Scientist: The target is a DUF1579 domain-containing protein from Rhodanobacteraceae, possibly just one domain of it. Its sequence is: MKTCTLWRVILVATISFVAQNVAVAQSLNAPLLDRLTGTWVLRGDIAGKSVTHDIVAQWVLAHQYIQIHETSRSRTAAGAPEYDAIVYIGWNPDLKQYSCLWLDSTGGNGLVGTAFGHAESNPAELAFIWSGKNGDPSLSNTFAYDRATDSWRWTIDNIDKGRHRSFANVKLTRQ

The binder is a nanobody, numbered sequentially along its chain, and it starts as: QVQLQESGGGLVQPGGSLRLSCAASGTVSGWILAGWYRQAPGKERELVASIFSAIFKEYAESVEGRFTISRDNVKNTLYLQMNSLKPEDTAMYYCRDFLSNSWGQGTQVTVSS

Predicted starting complex, target first:
Amino acid sequence: MKTCTLWRVILVATISFVAQNVAVAQSLNAPLLDRLTGTWVLRGDIAGKSVTHDIVAQWVLAHQYIQIHETSRSRTAAGAPEYDAIVYIGWNPDLKQYSCLWLDSTGGNGLVGTAFGHAESNPAELAFIWSGKNGDPSLSNTFAYDRATDSWRWTIDNIDKGRHRSFANVKLTRQ
Amino acid sequence: QVQLQESGGGLVQPGGSLRLSCAASGTVSGWILAGWYRQAPGKERELVASIFSAIFKEYAESVEGRFTISRDNVKNTLYLQMNSLKPEDTAMYYCRDFLSNSWGQGTQVTVSS
Repeated sequence: MKTCTLWRVILVATISFVAQNVAVAQSLNAPLLDRLTGTWVLRGDIAGKSVTHDIVAQWVLAHQYIQIHETSRSRTAAGAPEYDAIVYIGWNPDLKQYSCLWLDSTGGNGLVGTAFGHAESNPAELAFIWSGKNGDPSLSNTFAYDRATDSWRWTIDNIDKGRHRSFANVKLTRQ
Repeated sequence: QVQLQESGGGLVQPGGSLRLSCAASGTVSGWILAGWYRQAPGKERELVASIFSAIFKEYAESVEGRFTISRDNVKNTLYLQMNSLKPEDTAMYYCRDFLSNSWGQGTQVTVSS
């Protein structure tokens, strides 16, 4: 609401053909990502441990990116979620693929290029791959959509020399 | 550029203990998923332990109950505590950061009577 009002005020105040064109041209048309939006409960196994996390996924920044906020229901002694993550998904038009920036409460010392995973466009899944300097896959995080149930399955595999070892297998259902 | 360096390997008698450390130089942004691998002569490299979010730990069956993976978030250092060591634990041990696909140079662990 407020962002739409601010956007309209900016367009009206400038009376500028350029300002209106810029706002329209930035939106990302990605039907699969539209289905990811909403409030979800994540349940399943991570490293053999049953988990329940809460997910909020929404379009942000003029419909250019999906933001996913994932929080564990388990808490630290101080009352904070034991796991807390923010994930951004956007489109790379030069490479014609999605990029995924995964930030979490246990993450590293900043924003560097190796933090990005990449996925080719697909009508039913986002198979993000992280690779090293030589391009060898080391980690996959696949978001597979089940249209019949309107649910997602997320799987994380460790990869060594093309061999996959399952690390996480969780299902998202709408709240 | 991320560089990982293991330390703490050595020669130990069966039943002994070692603590391996993996220190990062440079910025580590993919430290979300990390693990220890080992490779014995003539064998394929195998995942020994992995850690996600400090609370999710996975171990190879052969080391379950004897090895403990942990992380010091302040020092940004990965550890492998190795207890009740056996001759079959003899291998070169490597740490790995999964998001950057970075490996250390390895540290030798030798368990011999």

What is the site like?

Colleague: It is mostly strands, where the target offers nonpolar side chains such as Ile46, Tyr83, Trp130, Leu139 and Phe167 among polar residues and neighbouring loops. All structures and binding changes here are computational predictions, not observations.

Scientist: Take p.Leu33Phe/p.Ser53Ala, in CDR1 and CDR2. Does binding drop?

Colleague: No, predicted binding climbs, and both edits are kept. Leu33 lies against the target's Leu139 and Phe167, and the larger Phe33 also reaches Ile156 and Asn158. Ala53 rests on the target's Tyr83, as serine does. The ring plausibly fills the nonpolar patch better, but this round cannot separate the two edits.

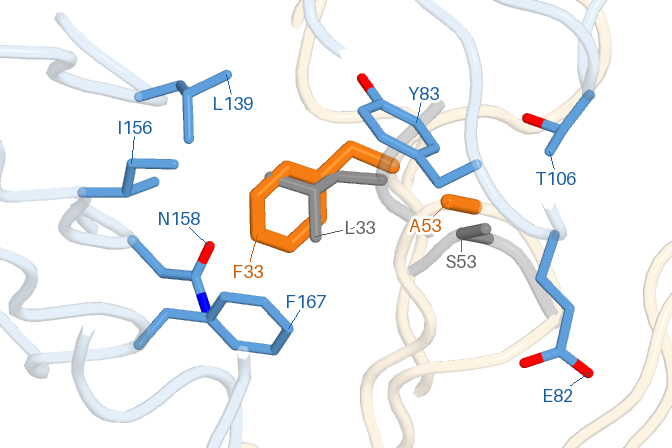
p.Leu33Phe/p.Ser53Ala near target Tyr83, Leu139, Ile156 and Phe167, with old side chains gray, new ones orange and target residues blue. Dashes in these pictures mark polar contacts in a single prediction; the description keeps to bonds found in a majority of the models.

Scientist: Imagine p.Ser50Arg/p.Phe56Tyr, both in CDR2. How does affinity compare with the best design so far?

Colleague: Predicted affinity is roughly unchanged, so neither is adopted. Ser50 only grazes the target, whereas Arg50 hydrogen-bonds to its Asn158 and the backbone of Arg165 and Ser166. Tyr56 keeps the ring's contacts and adds a bond to target His53. However, the binder's Glu58 loses a salt bridge with target Arg165, and Phe33 leaves target Ile156. Gains and losses may cancel.

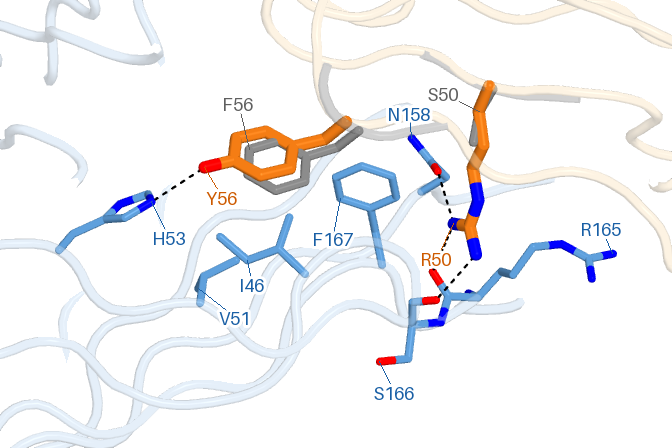
p.Ser50Arg/p.Phe56Tyr with target His53, Asn158, Arg165 and Ser166.

Scientist: Suppose this round brings p.Phe56Leu. What happens to binding?

Colleague: It is predicted to weaken, so Phe56 stays. The ring spans the target's Ile46, Val51 and Phe167. Leucine keeps Ile46 and meets Lys49 but loses the other two, suggesting that this surface suits a broad aromatic side chain.

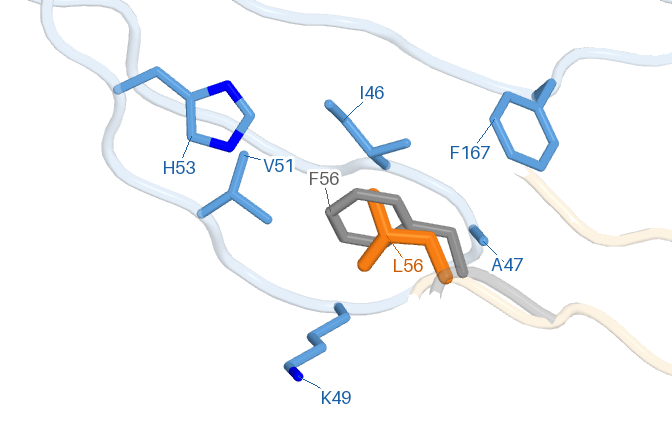
p.Phe56Leu with target Ile46, Lys49, Val51 and Phe167.

Scientist: Is p.Val28Ala/p.Ile32Asn, in CDR1, stronger or weaker than the best design so far?

Colleague: Stronger, by prediction, and both edits carry forward. Ile32 only brushes the target's Asp104 and Gly107, while Asn32 hydrogen-bonds to Asp104 and Thr106. Ala28 gives up valine's backbone bond to target Asn109 and hardly reaches Val112. An amide suiting this polar spot is the likelier explanation, though neither edit appears alone.

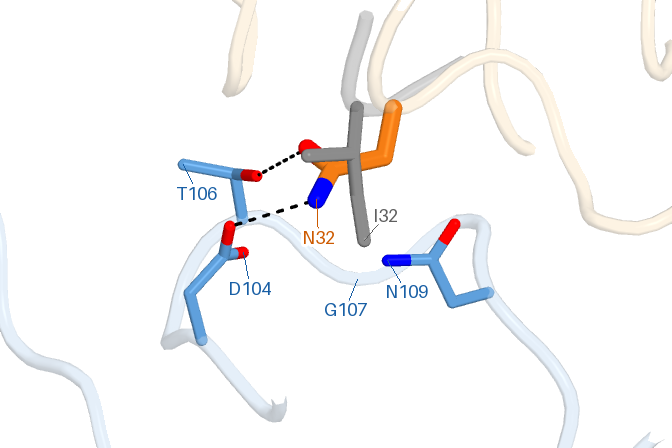
p.Ile32Asn with target Asp104, Thr106 and Gly107.

Scientist: Would the reversion p.Phe33Leu be preferred for engaging the target?

Colleague: No, the best design so far is predicted to bind far better. Leucine still touches the target's Leu139 and Phe167 but falls short of Ile156 and Asn158, and the binder's Phe56 and Glu58 also come away from Phe167. This isolates position 33 and supports the idea that the ring contributes to the first round's gain.

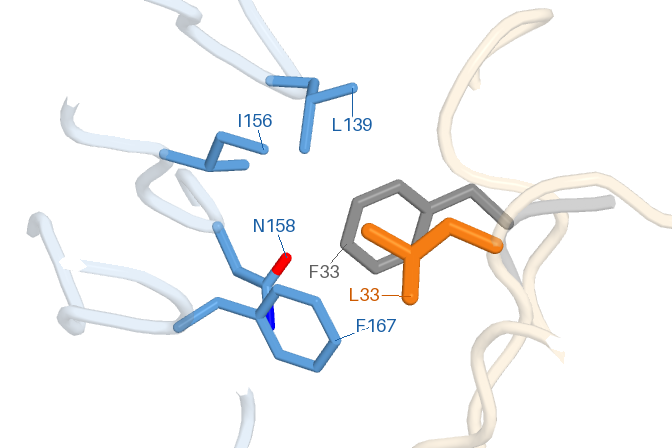
p.Phe33Leu with target Leu139, Ile156, Asn158 and Phe167.

Scientist: Would p.Phe56Leu/p.Leu99Tyr, in CDR2 and CDR3, disrupt binding?

Colleague: Yes, predicted binding falls sharply, and the pair is discarded. Phe56 now covers the target's Ile46, Tyr83 and Phe167, of which leucine retains only Ile46. Tyr99 keeps Leu99's contact with target Trp130 and adds Leu139. Leu56 is already unfavourable alone, but on an earlier design, so the tyrosine's share is unclear.

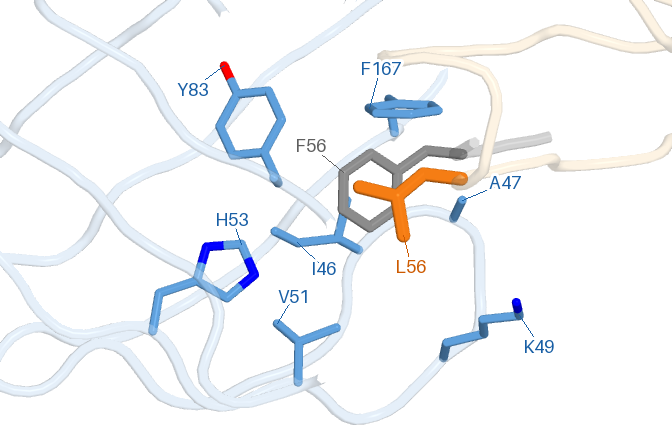
p.Phe56Leu with target Ile46, Tyr83 and Phe167.

Scientist: Consider p.Phe33Tyr/p.Leu99Val. Does binding drop?

Colleague: Yes, steeply in the prediction, so both are set aside. The variant has no reliable placement, leaving no new contacts to interpret. A hydroxyl might fit poorly where Phe33 meets the target's Leu139 and Ile156, and valine might be too short for target Trp130. Either or both could be responsible.

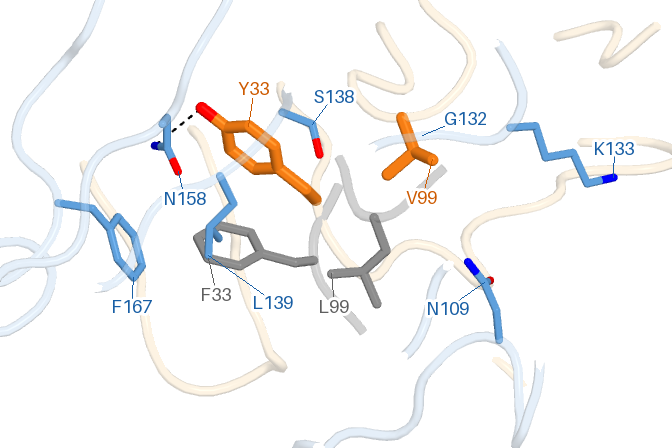
p.Phe33Tyr/p.Leu99Val with target Asn109, Leu139, Asn158 and Phe167.

Scientist: Picture a version differing only by p.Phe98Ala, in CDR3. How does its affinity compare?

Colleague: Its computed affinity is lower, so Phe98 remains. Alanine preserves the backbone hydrogen bond to the target's Ser138 but loses the ring's contact with Leu139 and Asn158. The side chain therefore seems to add something beyond the main-chain bond.

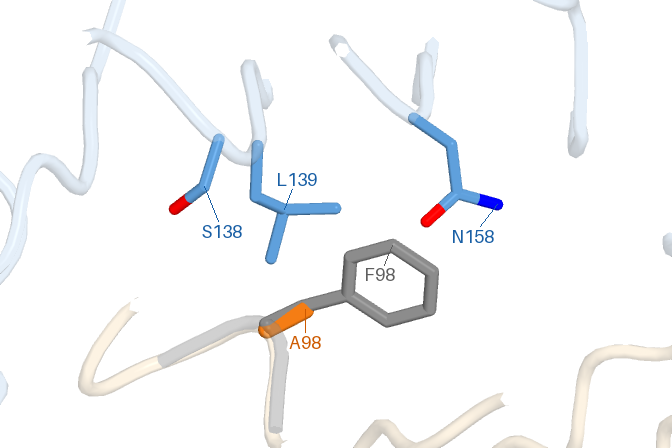
p.Phe98Ala with target Ser138, Leu139 and Asn158.

Scientist: Suppose p.Glu58Ala is introduced in CDR2. What happens?

Colleague: Binding is expected to improve, and this becomes the best design so far. Both side chains sit against the target's Ala47 and Phe167, so alanine may spare the cost of holding a charge beside nonpolar groups. Elsewhere, the binder's Leu47 and Ser50 settle against target Asn158 and Phe167 respectively, and Asn32 bonds to the backbone of target Gly107.

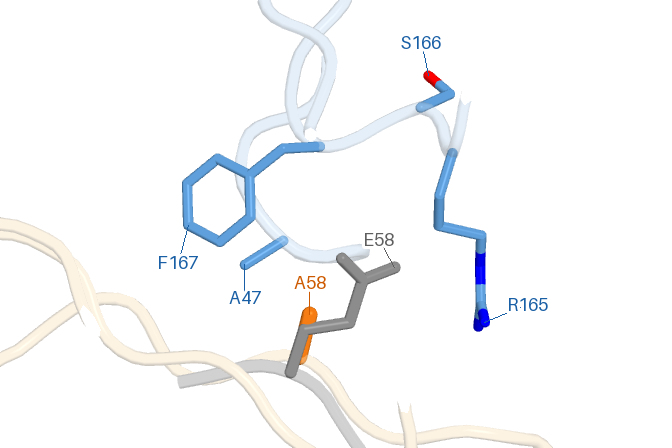
p.Glu58Ala with target Ala47, Arg165 and Phe167.

Scientist: Does p.Ile55Trp, also in CDR2, make a stronger or weaker binder?

Colleague: A much weaker one, as modelled, so isoleucine stays. Ile55 lies against the target's Glu82 and Tyr83, while tryptophan meets only Glu82. The binder's Tyr59 also loses its backbone bond to target Arg165. The bulky indole may be shifting this stretch of the binder.

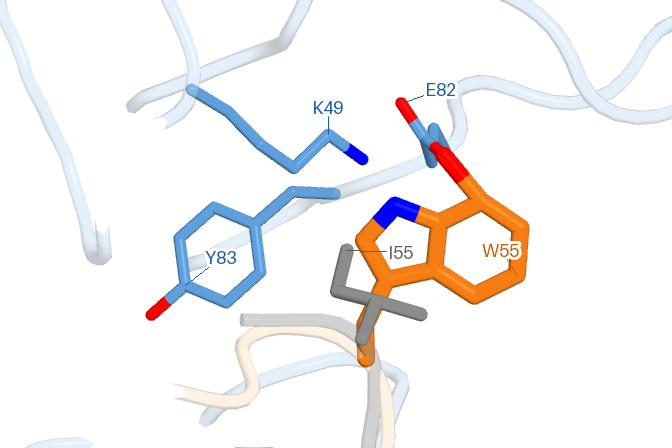
p.Ile55Trp with target Glu82 and Tyr83.

Scientist: Would p.Arg96Asp/p.Phe98Tyr, in CDR3, be preferred over the best design so far?

Colleague: No, it is predicted to bind far worse and is not kept. Arg96 rests on the target's Ser138 and bonds to the backbone of Ile159, and Phe98 lies against Ser138 and Asn158. The variant's position is too uncertain to assign contacts. Aspartate is shorter and would bring negative charge near target Asp160, a plausible problem, but the tyrosine could matter too.

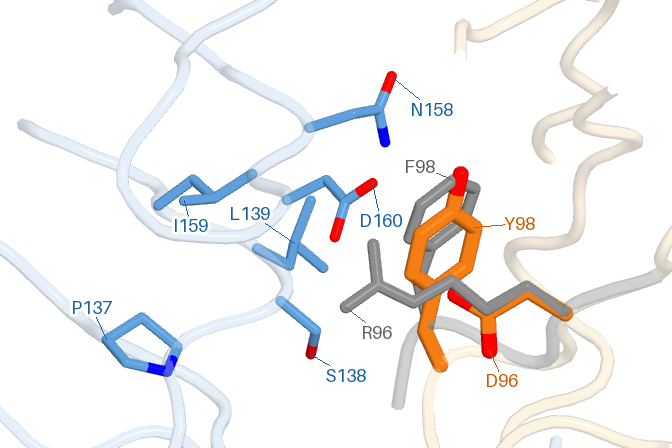
p.Arg96Asp/p.Phe98Tyr laid onto the earlier design's pose, with target Ser138, Asn158, Ile159 and Asp160.

Scientist: Would p.Leu99Ser disrupt binding?

Colleague: Yes, modelled binding weakens, so Leu99 is retained. Leucine nestles against the target's Asn109 and Trp130, whereas serine only skims Thr114, Trp130 and Gly132. The binder's Tyr59 also loses its backbone bond to target Arg165. A small polar side chain probably covers the tryptophan too poorly.

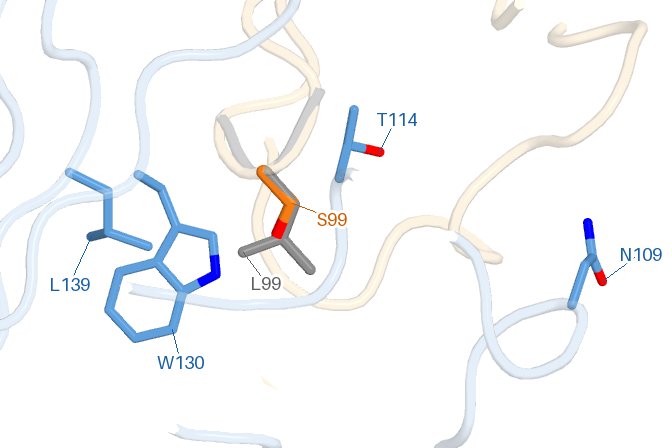
p.Leu99Ser with target Asn109, Thr114 and Trp130.

Scientist: Judge p.Phe33Gly/p.Lys57Pro, in CDR1 and CDR2. Does binding fall?

Colleague: Yes, the predicted fall is large, and neither edit is kept. No dependable bound arrangement emerges. Glycine removes the ring that covers the target's Leu139, Ile156 and Phe167. Lys57 makes only glancing contact with target Ala47, but proline could distort the backbone, so the loss cannot be assigned to one edit.

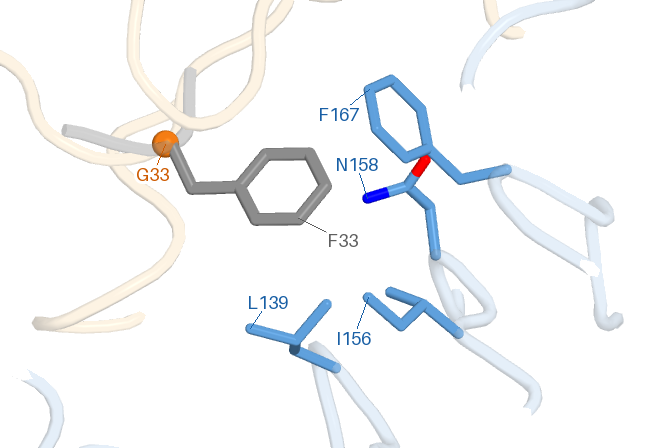
p.Phe33Gly laid onto the earlier design's pose, with target Leu139, Ile156, Asn158 and Phe167.

Scientist: Imagine p.Phe52Asn alone, in CDR2. Where does affinity land?

Colleague: Far lower in the prediction, so Phe52 stays. Its ring contacts the target's Tyr83 and Phe167, and with asparagine the binder cannot be placed with any certainty. A small amide presumably cannot replace that aromatic packing. As a lone edit, this points directly to position 52.

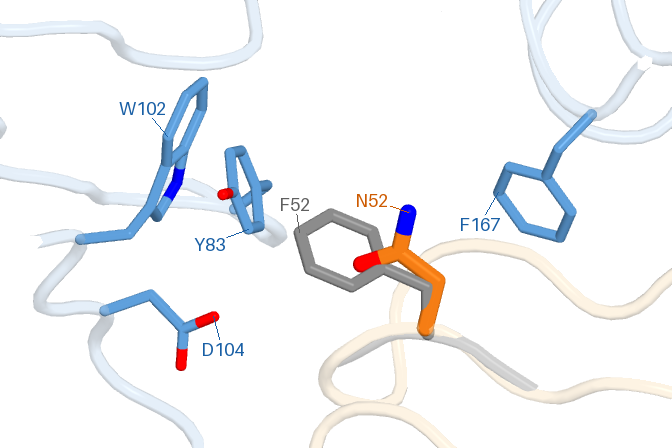
p.Phe52Asn laid onto the earlier design's pose, with target Tyr83, Trp102 and Phe167.

Scientist: Suppose the binder takes p.Phe33Tyr/p.Ala54Ser, in CDR1 and CDR2. What becomes of binding?

Colleague: It is expected to weaken greatly, and the pair is left out. Tyr33 keeps the target's Leu139 and Phe167 and hydrogen-bonds to Asn158, but loses Ile156. Position 54 hardly meets target Thr106 with either side chain. Both Tyr33 variants fare badly, which casts suspicion on the hydroxyl, although each carries another edit.

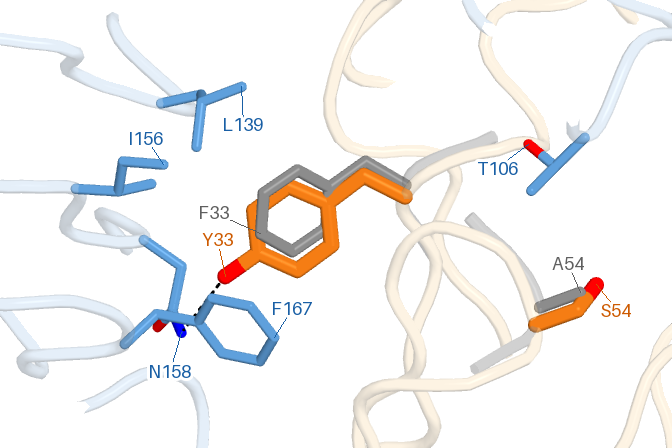
p.Phe33Tyr/p.Ala54Ser with target Thr106, Leu139, Ile156, Asn158 and Phe167.

Scientist: Is p.Ile55Val stronger or weaker than the best design so far?

Colleague: Neither; it is predicted to be about on par, and Ile55 stays. Valine loses the target's Tyr83 and only grazes Glu82, at no evident cost. Tryptophan's penalty thus more likely comes from its bulk than from losing Tyr83.

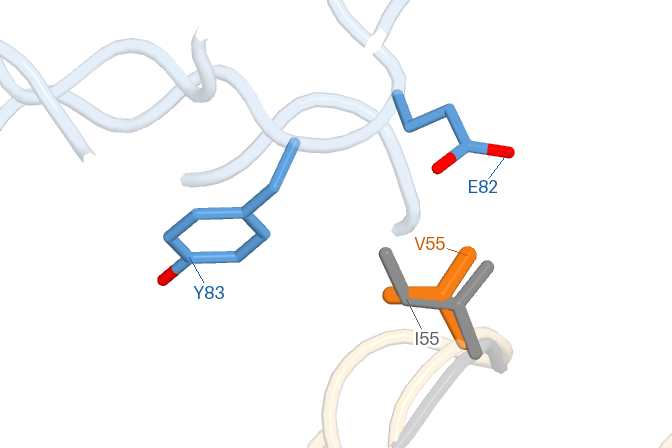
p.Ile55Val with target Glu82 and Tyr83.

Scientist: Which design comes out best overall?

Colleague: The one carrying p.Val28Ala/p.Ile32Asn/p.Leu33Phe/p.Ser53Ala/p.Glu58Ala. It is predicted to bind far better than the start, with a confidently modelled interface. Its sequence is: QVQLQESGGGLVQPGGSLRLSCAASGTASGWNFAGWYRQAPGKERELVASIFAAIFKAYAESVEGRFTISRDNVKNTLYLQMNSLKPEDTAMYYCRDFLSNSWGQGTQVTVSS

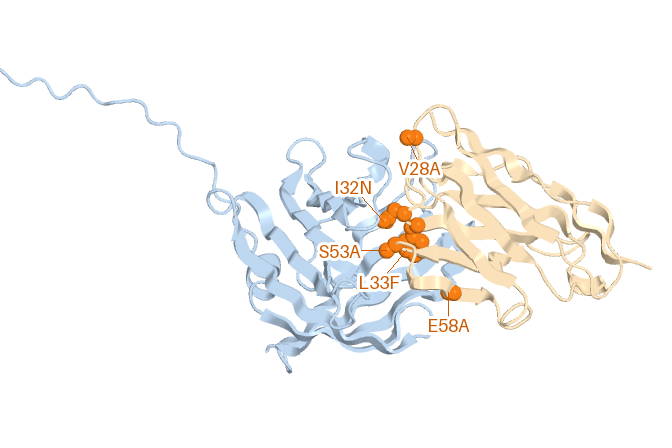
The final complex, with the target pale blue, the binder pale orange and side chains that differ from the start as orange spheres.

Scientist: So what does this target want from a binder?

Colleague: The predictions favor aromatic rings around the target's Phe167. The binder's Phe33 covers it along with Leu139 and Ile156, Phe52 with Tyr83, and Phe56 with Ile46. In CDR3, they favor Phe98 beside target Ser138 and Asn158, and leucine over serine at 99, against target Trp130. Position 58 suits small, uncharged alanine, and 55 accepts isoleucine or valine.

Polar contacts surround this core. The binder's Asn32 bonds to target Asp104 and Arg96 to the backbone of target Ile159, though neither is varied alone. Framework Glu44 and Arg45 pair with target Arg163 and Asp160 respectively, but are untested.

The predictions argue against shrinking those four rings or putting tryptophan at 55, and less certainly against tyrosine at 33 or aspartate at 96. They also give no reason to trade nonpolar packing for extra hydrogen bonds.